# A helical minibinder against a Chryseobacterium LytR/AlgR response regulator

Target, from a LytR/AlgR family transcription factor: MKSSGQRHRIDFNEILYVESIKDYVNIRTENEEFIVLDTLKSMEIQLSERFVRIHKFFIVNLDKIKSIGAKKVNFPGYEIPIGESYRAGLLDRLK

Starting binder, 65 residues: SMSRAELKTVIDAIEFAVGQLGMGMPTDAEVNQVVNPAKKETFKTRDETFAFVYKEVEKVKAARQ

Structure prediction before any mutation:
Amino acid sequence: MKSSGQRHRIDFNEILYVESIKDYVNIRTENEEFIVLDTLKSMEIQLSERFVRIHKFFIVNLDKIKSIGAKKVNFPGYEIPIGESYRAGLLDRLK
Amino acid sequence: SMSRAELKTVIDAIEFAVGQLGMGMPTDAEVNQVVNPAKKETFKTRDETFAFVYKEVEKVKAARQ
């Protein structure tokens, strides 16, 4: 598990979503992305409570969501799928 | 921007090159130094991706001195 001291440059408020790819995560901000050797499970622990896992491969920032559809969460320029088993948890967090 | 499948291939290529070059684990900064140029390319085959990435990883190795 990566310690928080190794990630002090990334402002959580800028993060739109985090995506798991192989043994890495891709951290997407509005203007750029960062590839980090880490897991979504570890990222869930490191990120604030404003972040929620909505899919096997995705964690999203509730404060950056543009809109929510039946099967997807929308950000400016990005669509992130909602995993069926994750939908209830996402909806609970939106209230 | 790079699709999820394309990024996976680039990461596979990094792992391959690092192993072949005997470099040990790359840092997060080094991984991004390879990924960022790759985003600007259009690769038609896996072999093209691997060749490009290998050259980029060689630059990373050289920079380590």

The site lies mainly on the target's β-strands, where I21, Y24, I35 and L37 offer hydrophobic surface bordered by E19, K22, N26 and E33. The binder meets it with helices 1 and 2 and the loop between them. All structures and effects on binding come from computational prediction, and none is measured.

Each step modifies the template, meaning the best design so far, and is compared with it. Changes always refer to the binder, and target residues are identified as such.

## Hydrophobic contacts and their polar border

In the presence of R4K and L7W (step 1), predicted binding appears diminished. K4 keeps arginine's salt bridge to target E19 and its hydrogen bond to the S20 backbone, but no longer lies against target I21 and F57. W7 still meets target I21 and I35, while trading N26 for E33. The shorter side chain at 4 or the bulkier one at 7 could be responsible.

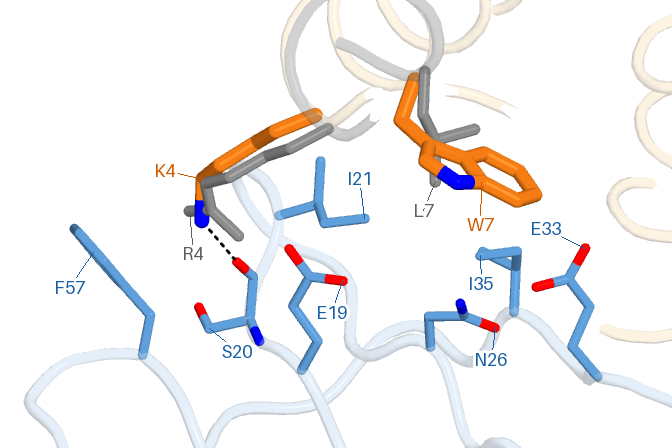
R4K and L7W near target E19, I21 and I35, with old side chains in gray, new ones in orange and target residues in blue. Each close-up shows one of several predicted models, with close polar atoms joined by dashes; the discussion ignores those that don't recur across predictions.

The I11L and D28F variant (step 2) is modelled as a much weaker binder, with no reliable placement on the target. In the template, I11 rests against target I21, K22 and Y24, while D28 pairs with target K2 and hydrogen-bonds to the L37 backbone. Phenylalanine's side chain can make neither polar interaction, though the altered branching at position 11 may also matter.

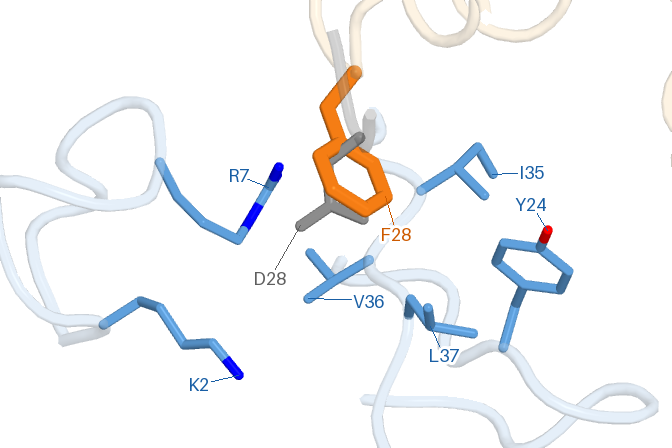
D28F with target K2, V36 and L37.

If V31N and N32R are tested together (step 3), they should come out far behind the template. Again the binding mode is uncertain. V31 had covered target Y24 and I35, and N32 had touched target F34 and hydrogen-bonded to the I35 backbone. A polar amide on hydrophobic surface and a long cation in place of a short hydrogen-bonding group are both plausible liabilities.

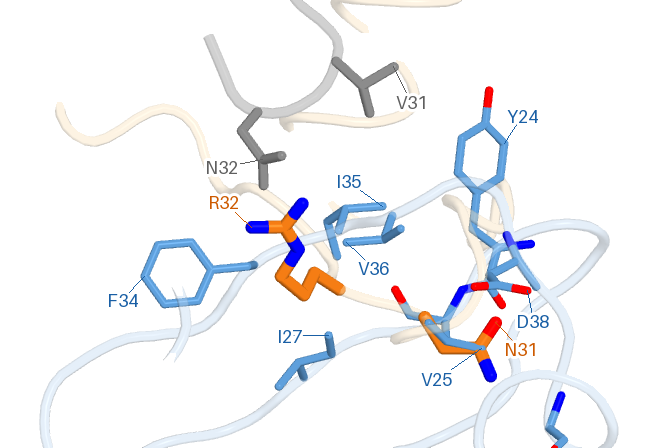
V31N and N32R, laid onto the earlier design's pose, near target Y24, F34 and I35.

The predicted effect of L7N (step 4) is to reduce binding. Leucine spans target I21, N26 and I35, whereas asparagine reaches only I21. Since this change is made alone, it suggests that position 7 needs a nonpolar side chain to cover the strand surface.

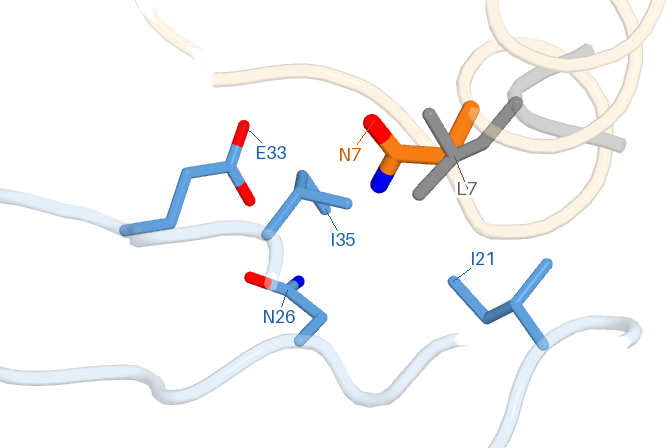
L7N with target I21, N26, E33 and I35.

With P26I and V35L (step 5), modelled binding appears weaker. Position 26, in the loop, only grazes target Y24 as either residue, and L35 meets target I35 as valine did. Binder N32, however, loses contact with target F34. The larger leucine or the loss of proline's rigidity may shift helix 2.

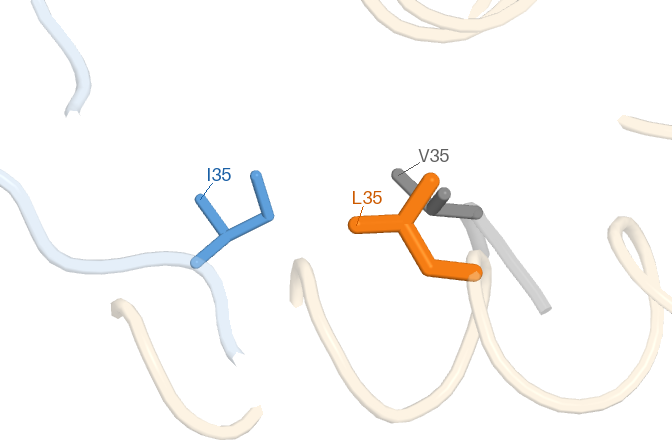
V35L against target I35.

## Helix 2 at the target backbone

The D28N variant (step 6) is seemingly a stronger binder in the model and becomes the template. N28 gives up the salt bridge to target K2 but retains the V36 contact and the hydrogen bond to the L37 backbone. An amide can donate as well as accept hydrogen bonds and is cheaper to bury than a carboxylate, which may outweigh an ion pair with the target's N-terminal end.

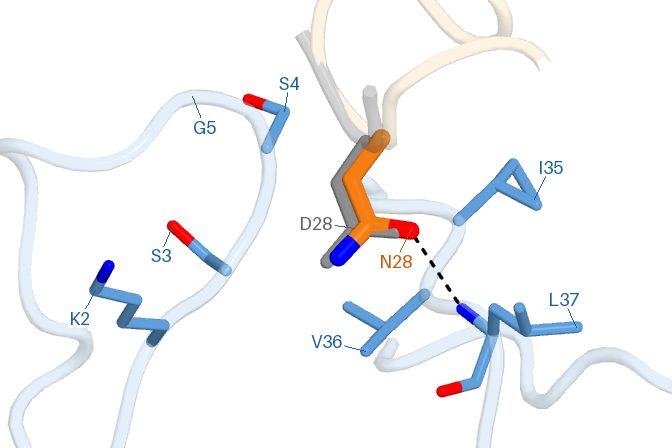
D28N with target K2, V36 and L37.

## Helix 1 across the strands

A variant carrying L7I and K8L (step 7) should come out ahead of the template, and both changes are carried forward. I7 keeps leucine's contacts and adds target E33. L8 adds target I21 and removes a positive charge from beside target K22. Binder M2 now forms backbone hydrogen bonds with target R28 and E33, while R4 lets go of target S20 and F57 and D12 lies less closely against target K22. The helix seems to settle differently, and the gain cannot be assigned to either change alone.

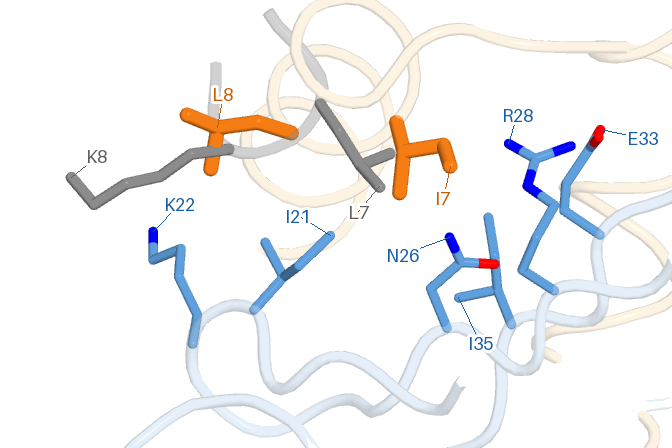
L7I and K8L with target I21, K22, N26, E33 and I35.

Together, R4S and F16Y (step 8) reduce predicted binding. Serine hydrogen-bonds to target E19, where arginine had lain against it and formed a salt bridge. Binder I11 also loses target I35, and K39 loses its ion pair with target E32. Position 16 has no lasting target contact in either form, so position 4 is the likelier cause.

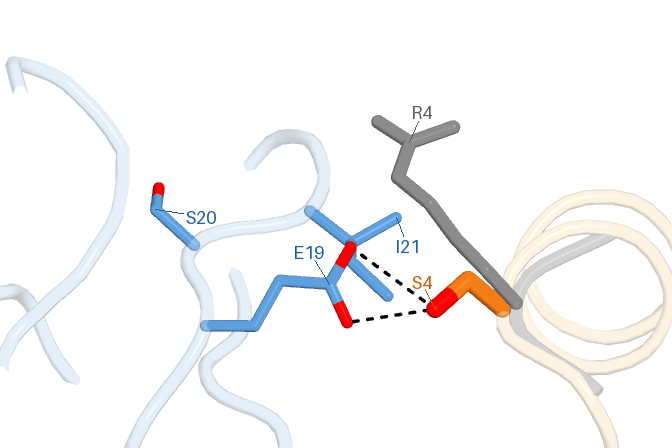
R4S with target E19, S20 and I21.

When R4S is combined with D47E (step 9), computed binding again appears diminished. Position 47, in helix 3, makes no stable contact with the target. S4 again offers target E19 only a hydrogen bond, while I7 parts from target E33 and I11 from target I35. The same result with a different partner change suggests that arginine helps hold helix 1 in place.

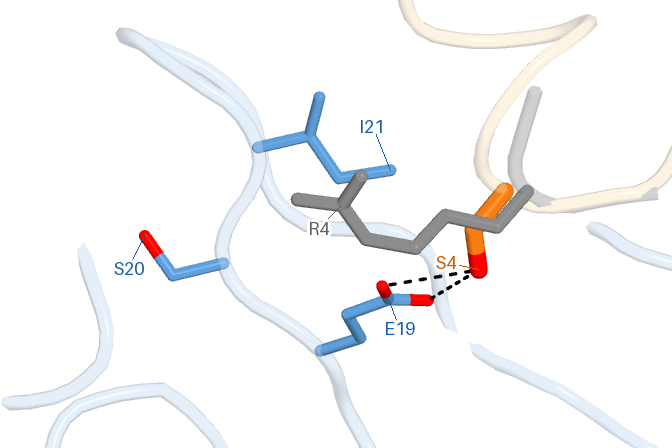
R4S, from the variant that also carries D47E, beside target E19, S20 and I21.

The D12E and Q20E variant (step 10) is modelled as a weaker binder. D12 forms a salt bridge with target K22, which the longer glutamate hardly reaches despite its identical charge. Position 20 stays clear of stable contact. Side-chain geometry at 12 may therefore matter, although an effect of the added charge at 20 is not excluded.

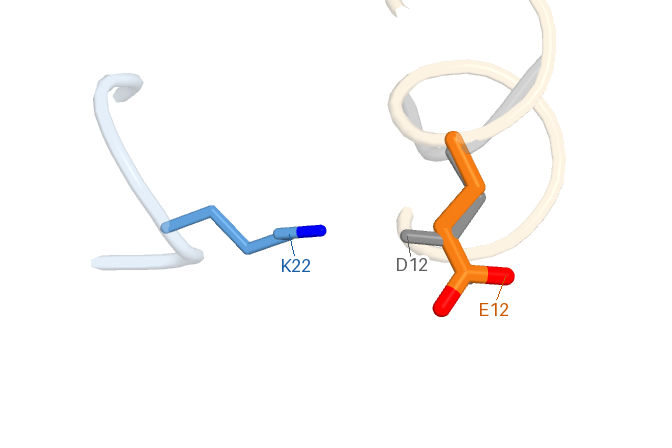
D12E beside target K22.

## Helix 2 near the target's N-terminal loop

If A29G and N32D are tested (step 11), they should come out ahead, and the pair enters the template. Contacts here are all faint. Position 29 moves from target G5 and Q6 toward R7. N32, by now only brushing target S3 and I35, gives way to an aspartate near target R7, H8 and I35. Attraction to the basic loop is plausible, but no salt bridge appears and the contacts do not establish a cause.

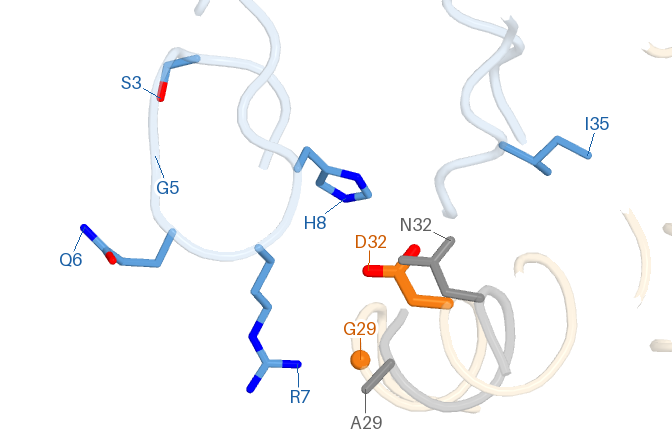
A29G and N32D near target Q6, R7, H8 and I35.

## Side-chain size on the strand surface

The computed effect of I7F (step 12) is a large reduction in binding. Phenylalanine keeps target N26, E33 and I35 but loses I21. Hydrophobicity alone is evidently insufficient: the rigid ring probably fits this surface less well than a compact aliphatic side chain, in keeping with the earlier variant containing tryptophan.

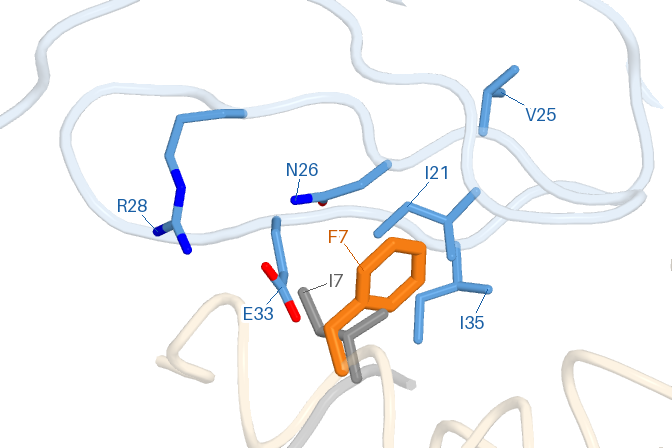
I7F with target I21, N26, E33 and I35.

In the presence of R4A and V31I (step 13), predicted binding appears greatly diminished. Alanine forfeits the salt bridge and only skims target E19 and I21, while I7 loses target E33. I31 meets target Y24 as valine did. The result agrees with the other replacements of R4, though the extra bulk at 31 may contribute.

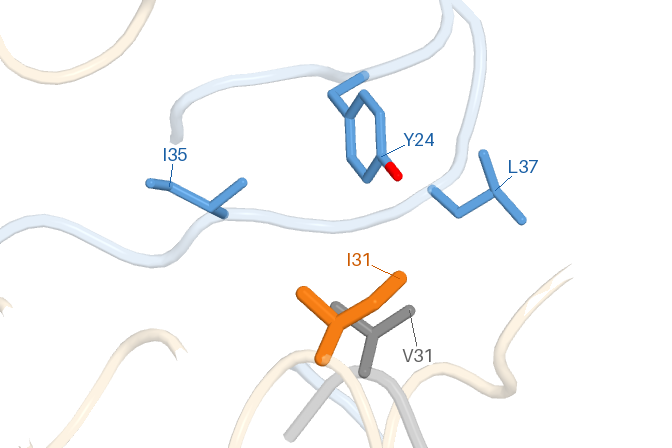
V31I with target Y24, I35 and L37.

The L8Y variant (step 14) is seemingly a weaker binder in the model. Leucine lies against target K22 in this template, whereas tyrosine turns to target I21 and E19, hydrogen-bonding to the latter. Binder E15 gains contact with target Y24 and K39 pairs with target E33, but R4 no longer lies against target E19. Tyrosine may crowd the arginine, at a cost the new contacts do not repay.

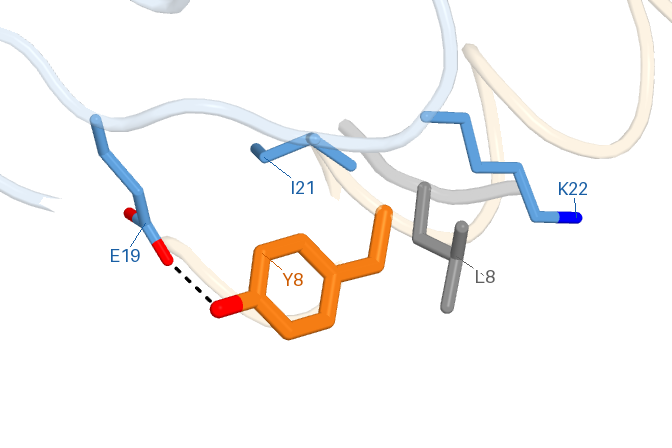
L8Y with target E19, I21 and K22.

## Charge along helix 2

Tested alone, the reversion D32N (step 15) should fall behind the template. Asparagine stays loosely near target H8 and I35, but brushes Q6 instead of R7. With G29 held constant, this supports a contribution from aspartate itself, perhaps through longer-range attraction to target R7.

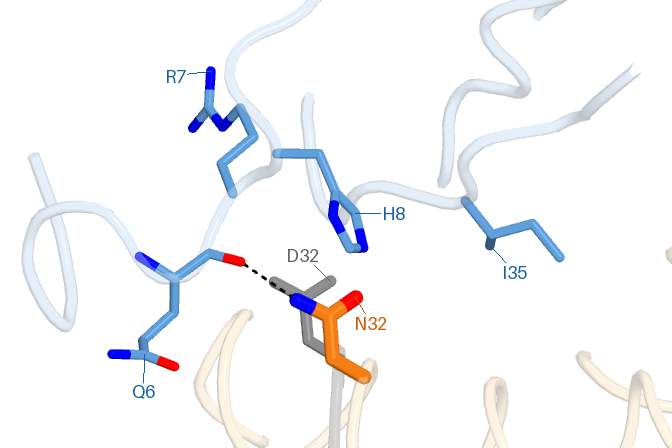
D32N near target Q6, R7, H8 and I35.

The reversion N28D (step 16) sharply reduces predicted binding. N28 lies against target L37 and hydrogen-bonds to its backbone, while aspartate only grazes target K2, S3, V36 and L37. Binder I7 also loses target N26 and E33, although K39 gains a salt bridge to E33. As in step 6, the neutral amide seems better suited to this stretch of backbone.

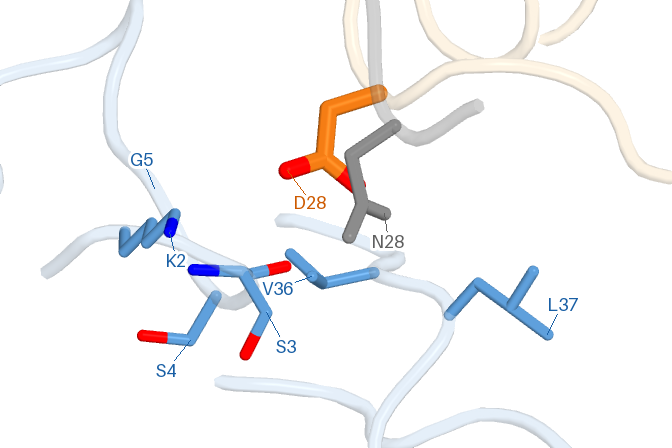
N28D with target K2, S3, V36 and L37.

## The interface as a whole

The best design is that of step 11, carrying L7I, K8L, D28N, A29G and N32D. It is predicted to bind far better than the starting binder, with a confidently modelled interface.

Final binder: SMSRAEILTVIDAIEFAVGQLGMGMPTNGEVDQVVNPAKKETFKTRDETFAFVYKEVEKVKAARQ

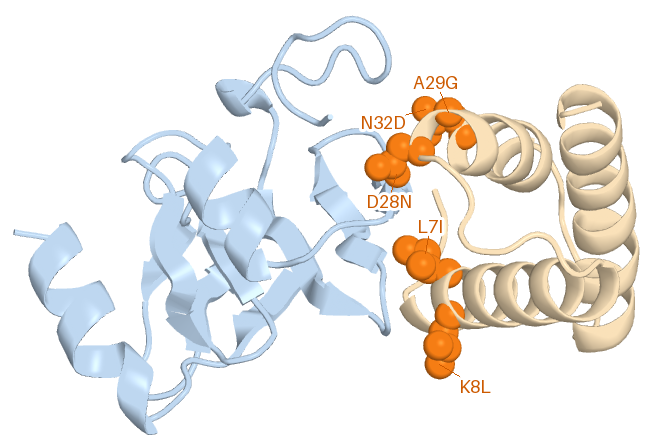
The final complex, with the target in pale blue, the binder in pale orange and side chains that differ from the start as orange spheres.

The predictions favor compact aliphatic side chains over the target's strands. Binder I7 and I11 share target I21 and I35, L8 lies against target K22, and M25, V31 and V35 cover target L37, Y24 and I35 respectively. Position 7 is the best defined, faring poorly as either asparagine or phenylalanine, and tyrosine is disfavored at 8. Positions 11, 31 and 35 were altered only in pairs, so their preferences are less certain.

Around this core, the predictions favor a neutral amide at 28 for the target's L37 backbone and aspartate at 32 near target R7. They also support keeping R4 opposite target E19 and D12 opposite target K22, although these too were replaced only alongside other changes. In the final model, binder E15 also pairs with target K22, K39 pairs with target E32, and the M2 backbone bonds to target R28 and E33. The substitutions to avoid, on this computed evidence, are aromatic rings at 7 and 8, a polar residue at 7, shorter side chains at 4 and a carboxylate at 28.